# Substitutions in a minibinder against Spore-associated protein A

The target is Spore-associated protein A from Streptomycetaceae.

Target sequence: MAAAALTFAPAANAADQVPAASAAAGNHGCSGSLIDSYPVLDQGSTWGTTYLYYDASTGDNCAVAVKSSGGYKGTASLTRVQLERCESSTPGTCGDTDASIEDAGQYSYYAGPVVLNAAGRCLNISAEIWDPTQVEVARIDYTAVHCG

Starting binder sequence: MDYVKELEKLLAIVEGFLARLKKKYRAATDPALKERVLQVIHAAYDFESSVNGQILPILLFPDQPERYPLIARKFNESVVSLVRLTERVREVLR

The two are predicted to dock like this:
């Protein structure tokens, strides 16, 4: 079997994005354990998945939004993932936010990872995957979740 | 008031706007018009995201009645925003 038949294109994301081959498999560049995943949907169609990891040793939350074939995987398009820290620890009520981390760009494979310590506080989690013309978008937006 | 039902009505209106805006975008040949239509499409998606962000906590955490004044306030803000979005939609669909 020729090794060339198994050659995968490296991640074609912007220059500051970690190549897929160098990211930890299954963690998408995040530390800690997977604690949730959110399908990124456009009218019921899954364009990708946002993964949320938690590192108990640091208290860090880490998110990555990963494109699927239905979400233009392999083609550069605007892709965004964001975490915000709520002042509140009450599920469903964020209050003001006092920290935010976002990764957005013309990415072929994923946005992120983004890392935010929110121990004892709620998180807002959002992600978007656009088509290349920015006419169509799949998105998720969760307010004041994972309050612990 | 059933705020989930009312918020879903706002979503239905915006989905109708998006369908017409996307049709206009695809038919338009003037680059300046396409850009203006695209900006309104993005504003419509921002509105949709905001409304979905209000619906999900109500569904996920239904036993928190202390939040009802905040829910009512955010709903009223969304209605005002929809009126303004409607004006922008009408302008570009002329």
């Amino acid at each position: 079997m020729a090794a060339a038949a198994l050659t995968f294109a490296p991640a074609a994301n912007a220059a500051d994005q970690v190549p897929a081959a160098s990211a930890a498999a299954g963690n998408h560049g995040c530390s800690g354990s997977l604690i949730d995943s959110y399908p990124v949907l456009d009218q019921g169609s899954t364009w990708g998945t946002t993964y949320l990891y938690y590192d108990a040793s640091t208290g860090d939350n880490c998110a990555v939004a990963v494109k699927s074939s239905g979400g233009y995987k392999g083609t550069a398009s605007l892709t965004r993932v964001q975490l915000e820290r709520c002042e509140s620890s009450t599920p469903g009520t964020c209050g003001d936010t006092d920290a935010s981390i976002e990764d957005a760009g013309q990415y072929s494979y994923y946005a992120g990872p983004v890392v935010l310590n929110a121990a004892g506080r709620c998180l807002n989690i959002s992600a978007e995957i656009w088509d290349p013309t920015q006419v169509e978008v799949a998105r998720i937006d969760y307010t004041a979740v994972h309050c612990g | 008031m059933d705020y989930v039902k009312e918020l879903e009505k706002l979503l239905a209106i915006v989905e109708g706007f998006l369908a017409r805006l996307k049709k206009k975008y695809r038919a338009a040949t003037d680059p300046a018009l396409k850009e203006r239509v695209l900006q309104v499409i993005h504003a419509a998606y921002d509105f949709e995201s905001s409304v979905n962000g209000q619906i999900l906590p109500i569904l996920l955490f239904p036993d928190q009645p202390e939040r009802y004044p905040l829910i009512a306030r955010k709903f009223n803000e969304s209605v005002v925003s929809l009126v303004r979005l409607t004006e922008r939609v009408r302008e570009v669909l002329r």

All structures and changes in binding described here are computed predictions, not measurements.

## Design 1

Q: Good or bad for binding: Phe75 to Tyr in the binder?

A: Neither, by prediction, so the starting binder remains the current lead. Position 75, in helix 3, has no lasting contact with the target as either residue. Elsewhere, binder Pro57 gains contact with target Thr143 and binder Arg67 hydrogen-bonds to the backbone of target Gly92, without evident benefit.

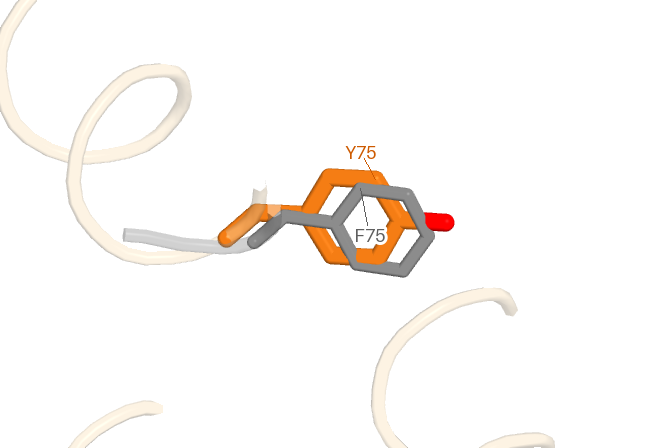
Phe75 to Tyr, with the old side chain gray and the new one orange; target residues, blue in these close-ups, are too distant to appear here. In every panel, a dashed line is a polar contact in that particular model; some don't hold up in repeat predictions, and the text doesn't count them.

## Design 2

Q: Could you assess whether Tyr45 to Ile makes a better or a worse binder?

A: A worse binder, as modelled. Tyr45, in helix 2, lies against target Trp130 and Val137 and hydrogen-bonds to Glu136 and the backbone of Val135, while its own backbone bonds to Arg139. With Ile, the binder cannot be placed reliably. A branched aliphatic side chain probably replaces neither the flat ring nor its polar group.

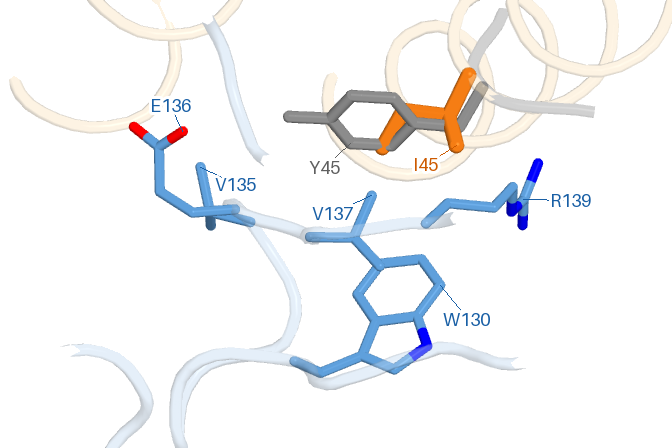
Tyr45 to Ile, with target Trp130, Val135, Glu136, Val137 and Arg139.

## Design 3

Q: Are Tyr45 to Asn and Leu59 to Thr, taken together, affinity-enhancing, affinity-reducing or affinity-neutral?

A: Affinity-reducing, in the prediction, with no dependable binding mode. Binder Leu59, in helix 2, has no persistent target contact to lose. Suspicion therefore falls on the loss of the Tyr45 ring beside target Trp130 and Val137, but this design cannot separate the two substitutions.

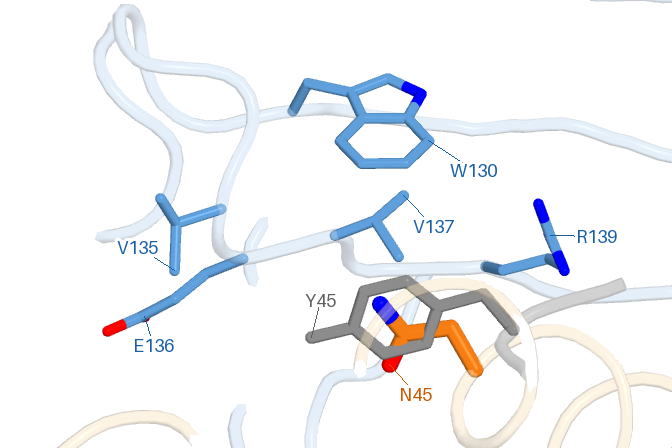
Tyr45 to Asn, with target Trp130, Val135, Glu136, Val137 and Arg139.

## Design 4

Q: Is Glu15 to Phe combined with Ile41 to Lys an upgrade?

A: No, a predicted downgrade, and the modelled complex becomes uncertain. In the current lead, Glu15 in helix 1 only grazes target Gln43, and Ile41 in helix 2 only grazes target Val135. Lys may bring a charge unfavorably close to that nonpolar valine, though neither substitution is tested alone.

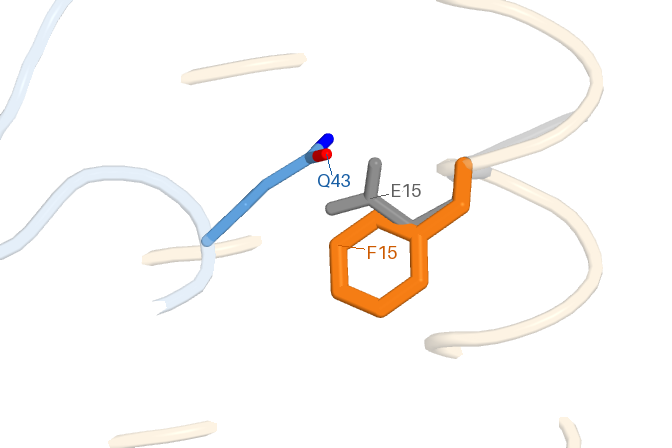
Glu15 to Phe near target Gln43, with the variant overlaid on the earlier design's pose.

## Design 5

Q: Good or bad for binding: Tyr45 to Asn on its own?

A: Bad, according to the calculation, which again finds no trustworthy placement. The setback in design 3 thus does not require Thr59. Asn can form hydrogen bonds, but it is probably too small to fill the space by target Val137 while reaching the backbone of Val135.

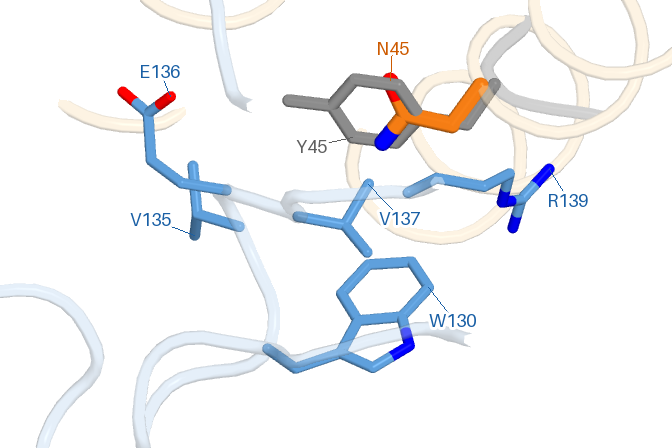
Tyr45 to Asn, beside target Trp130, Val135, Glu136, Val137 and Arg139.

## Design 6

Q: Does Gln64 to Ser turn this into a better or a worse binder?

A: Neither; predicted binding stays comparable, and the current lead stands. Gln64, in a binder loop, brushes target Thr90 and Pro91, whereas the shorter Ser keeps no regular contact. Binder Arg67 also loses its hydrogen bond to target Thr93, suggesting that these contacts contribute little.

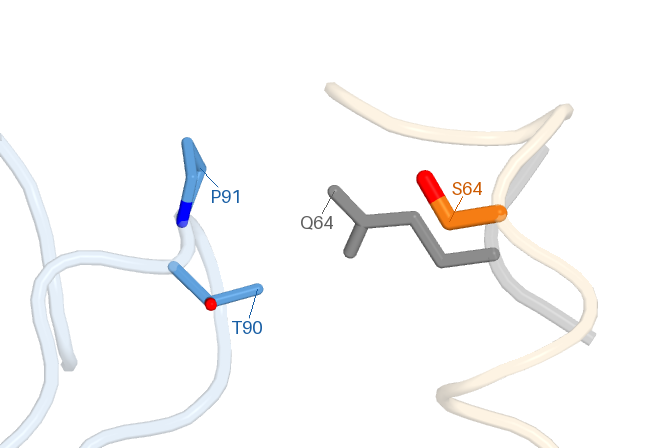
Gln64 to Ser, with target Thr90 and Pro91.

## Design 7

Q: How would you categorise Tyr45 to Phe: affinity-enhancing, affinity-reducing or affinity-neutral?

A: Affinity-reducing, as computed, with the binder's position left in doubt. Phe keeps the ring but lacks the hydroxyl, so its side chain cannot hydrogen-bond to target Glu136 or the Val135 backbone. Together with the Asn result, this suggests that position 45 needs both a ring and a polar group.

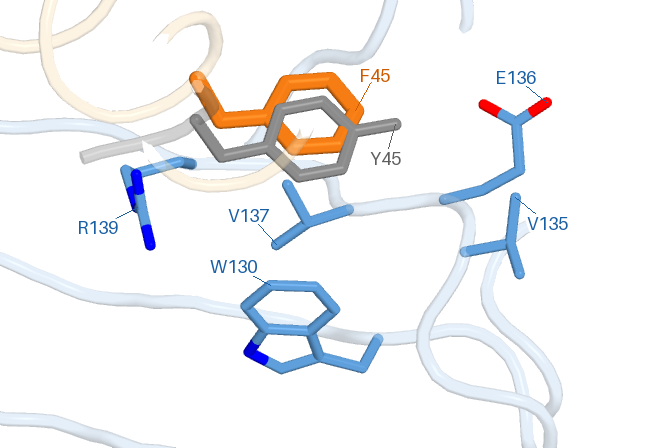
Tyr45 to Phe, with target Trp130, Val135, Glu136, Val137 and Arg139.

## Design 8

Q: Is Lys22 to Asn an upgrade?

A: No, the prediction is a downgrade, without a well-defined complex. Lys22, in helix 1, rests along target Val135 and Glu136 and forms a salt bridge with the latter. Asn is shorter and neutral, so it likely gives up both the nonpolar contact and the charge pairing.

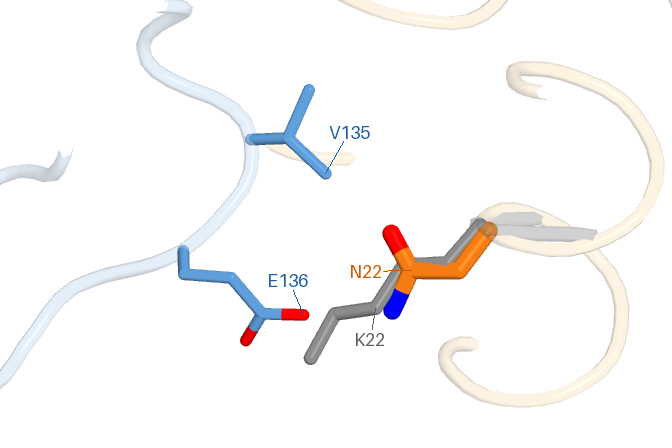
Lys22 to Asn near target Val135 and Glu136, with the variant overlaid on the earlier design's pose.

## Design 9

Q: Good or bad for binding: Leu38 to Thr?

A: Bad, in the model. Leu38, in helix 2, joins binder Lys22 and Tyr25 around Val135, which sits in a target loop. With Thr, no convincing arrangement emerges. The smaller, more polar side chain probably covers the valine less well.

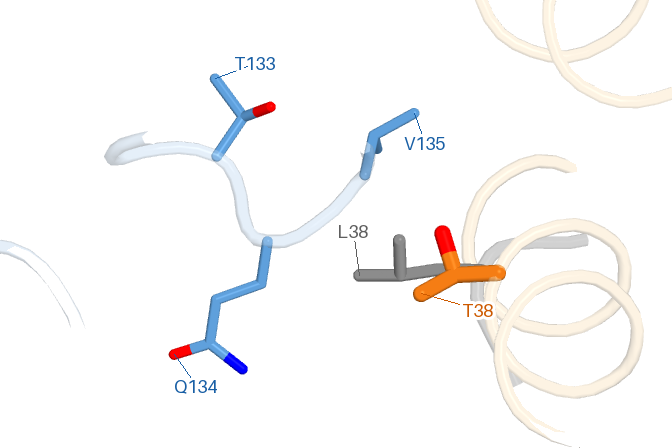
Leu38 to Thr, with target Thr133, Gln134 and Val135.

## Design 10

Q: Would you expect Leu38 to Gly to give a better or a worse binder?

A: A worse binder is predicted, again with uncertain placement. Gly removes the side chain that meets target Val135 and may also loosen helix 2. Both replacements of Leu38 point to a need for nonpolar bulk here.

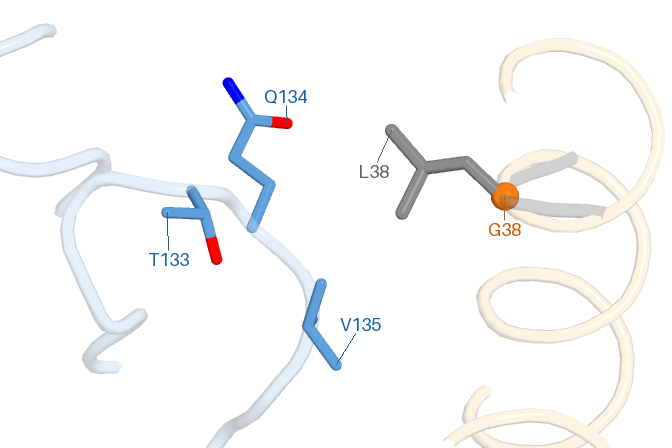
Leu38 to Gly near target Thr133, Gln134 and Val135, with the variant overlaid on the earlier design's pose.

## Design 11

Q: Is Gly53 to Ser affinity-enhancing, affinity-reducing or affinity-neutral?

A: Affinity-enhancing, by prediction, and this design becomes the current lead. Gly53, in helix 2, makes only glancing contact with target Asp141 and Thr143. Ser just grazes Thr143, and binder Arg67 stops resting against target Gly92, so the contacts do not explain the gain. Ser may steady the helix, being less flexible than Gly.

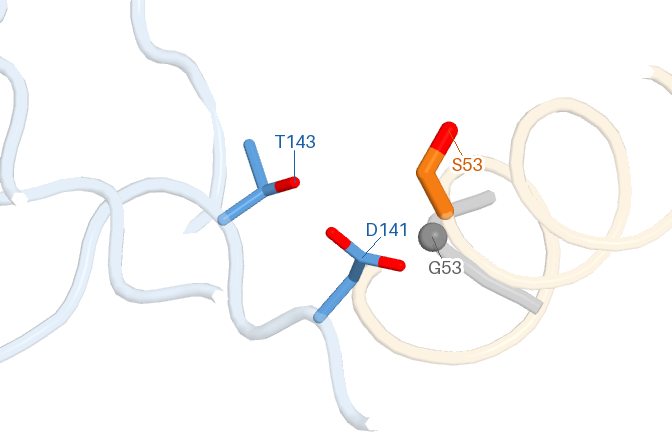
Gly53 to Ser, with target Asp141 and Thr143.

## Design 12

Q: Is Lys22 to Met an upgrade?

A: No, a large predicted downgrade, with no reliable binding mode. Met approaches Lys in length and could plausibly lie against target Val135, but it cannot form the salt bridge with Glu136. Since both neutral replacements fare badly, the positive charge probably matters.

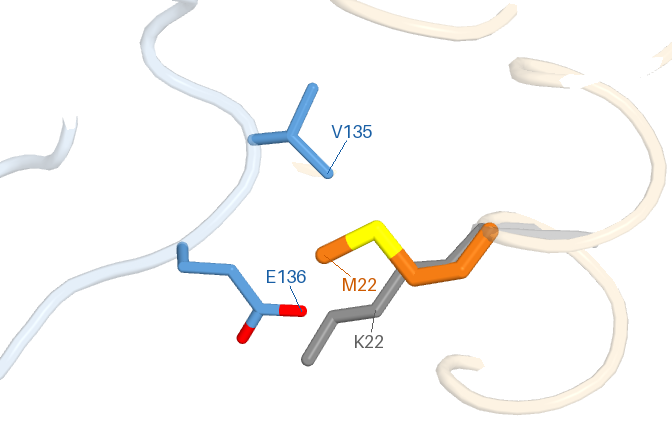
Lys22 to Met near target Val135 and Glu136, with the variant overlaid on the earlier design's pose.

## Design 13

Q: Good or bad for binding: Glu15 to Tyr together with Tyr45 to His?

A: Good, by a wide predicted margin, and both substitutions join Ser53 in the current lead. Glu15 has no sustained target contact in the previous lead, whereas Tyr15 settles against target Gln43. His45 keeps Tyr45's contact with target Val137, its hydrogen bond to the Val135 backbone and its main-chain bond to Arg139, but loses contact with Trp130. Histidine offers both a ring and a polar group, which may be why it fits.

The gain comes even though binder Glu48 now lies near the similarly charged target Asp42 and binder Pro57 eases away from target Gly92. Neither substitution can be credited alone.

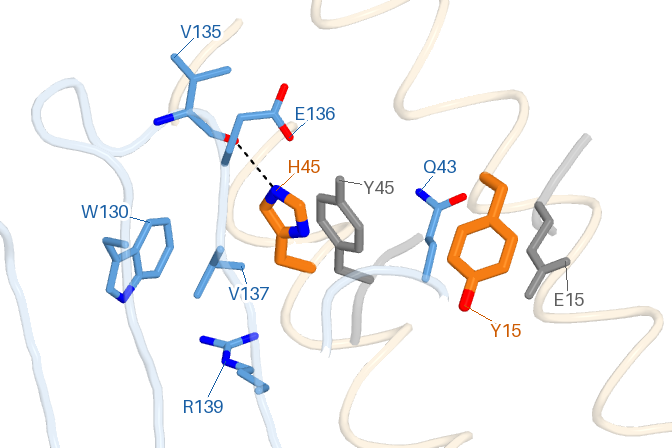
Tyr45 to His and Glu15 to Tyr, with target Gln43, Trp130, Val135, Glu136, Val137 and Arg139.

## Design 14

Q: Do Tyr15 to Phe and Leu56 to Val together make a better or a worse binder?

A: Neither; modelled binding stays comparable, so they are not kept. Phe15 still meets target Gln43, and Val56, in helix 2, still meets target Tyr142. Binder His45 picks up contact with target Trp130, and the like-charge approach of binder Glu48 to target Asp42 disappears, without net benefit. The Tyr15 hydroxyl seems dispensable. Tolerance of Phe15 also casts suspicion on Lys41 in design 4, although the surrounding sequence differs.

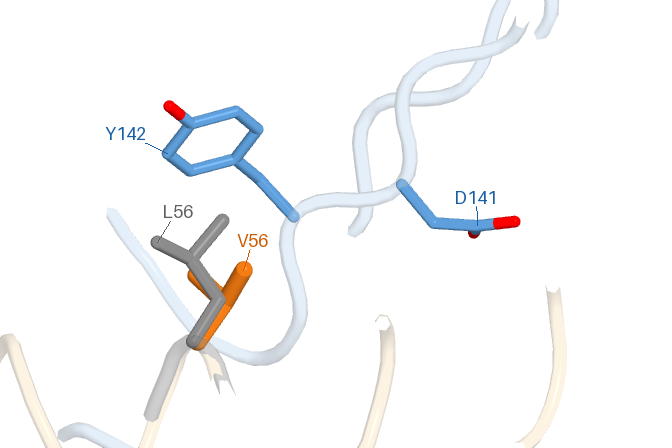
Leu56 to Val, with target Asp141 and Tyr142.

## Design 15

Q: Where does Pro57 to Asn belong: affinity-enhancing, affinity-reducing or affinity-neutral?

A: Strongly affinity-enhancing, as computed, making this the current lead. Pro57, in helix 2, only skims target Gly92 and Thr143. Asn hydrogen-bonds to the backbone of both, linking a target loop and strand, and binder Ser53 gains a hydrogen bond to the backbone of target Asp141. The amide appears well suited to these exposed backbone groups, and removing proline may also relax the helix.

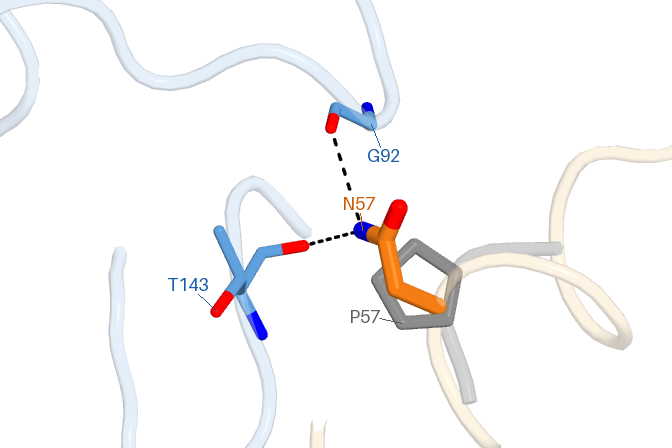
Pro57 to Asn, with target Gly92 and Thr143.

## Design 16

Q: Is Leu60 to Gln an upgrade?

A: No, more of a sidegrade in the prediction, and it is not carried forward. Both side chains lie against target Tyr142 from the end of helix 2. The methylene groups of Gln may supply enough of the contact that Leu provides.

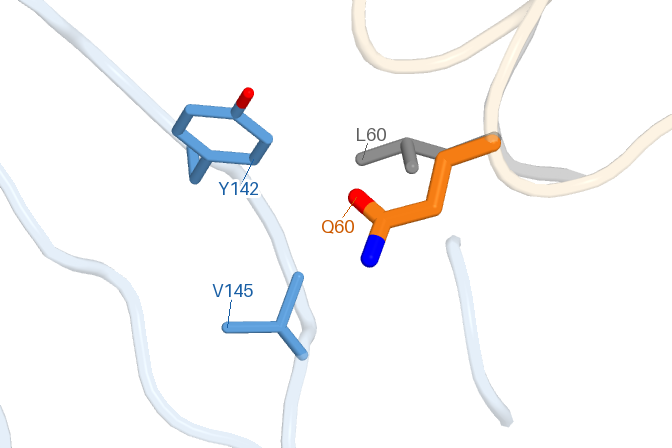
Leu60 to Gln, with target Tyr142 and Val145.

## Design 17

Q: Good or bad for binding: Leu56 to Phe?

A: Neither, as modelled, so the current lead keeps Leu56. Phe maintains the contact with target Tyr142, while binder Arg67 loses its hydrogen bond to target Thr93. With Val also tolerated in design 14, this position appears to accept nonpolar side chains of several sizes.

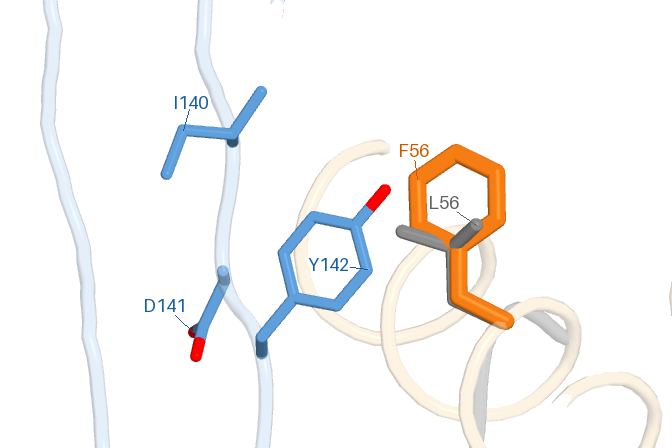
Leu56 to Phe, with target Ile140, Asp141 and Tyr142.

## The final binder

The best overall is design 15, which carries Glu15 to Tyr, Tyr45 to His, Gly53 to Ser and Pro57 to Asn. It is predicted to bind far better than the starting binder, and its interface is modelled with confidence.

Final sequence: MDYVKELEKLLAIVYGFLARLKKKYRAATDPALKERVLQVIHAAHDFESSVNSQILNILLFPDQPERYPLIARKFNESVVSLVRLTERVREVLR

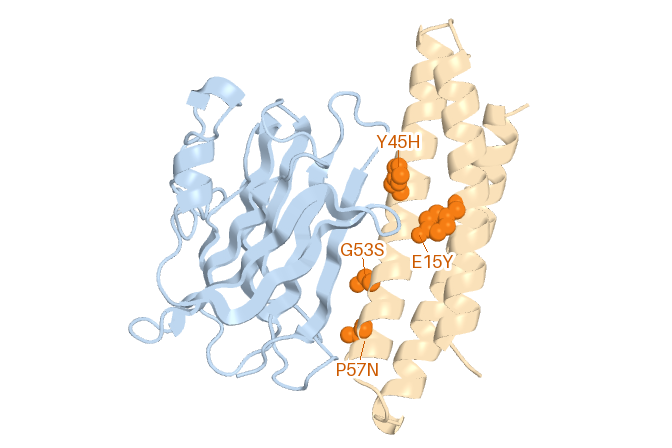
The whole final complex, with the target pale blue, the binder pale orange and the side chains that differ from the start shown as orange spheres.

## What this target wants from a binder

Around target Val135 and Glu136, the predictions favor a positive charge at binder position 22, nonpolar bulk at 38 and a hydrogen-bonding ring, His or Tyr, at 45. They disfavor Asn or Met at 22, Thr or Gly at 38, and Ile, Asn or Phe at 45. Lys at 41 is suspect, though never tested alone.

Along target Asp141 to Thr143 and the Gly92 loop, they favor small polar side chains that can reach the backbone: Ser at binder position 53 and especially Asn at 57. A ring at 15 against target Gln43 is part of the best design, but its separate contribution is unknown. Binder positions 56 and 60, beside target Tyr142, tolerate some variety, and the substitutions at 64 and 75 make little predicted difference.

The modelled interface also rests on binder residues that are never varied here. Tyr25 meets target Val135, His42 meets target Trp130 and the Gln134 backbone, and Asp46 and Ser49 engage target Arg139, the former through a salt bridge. Binder Phe61 and Arg67 cover the target loop from Pro91 to Thr93.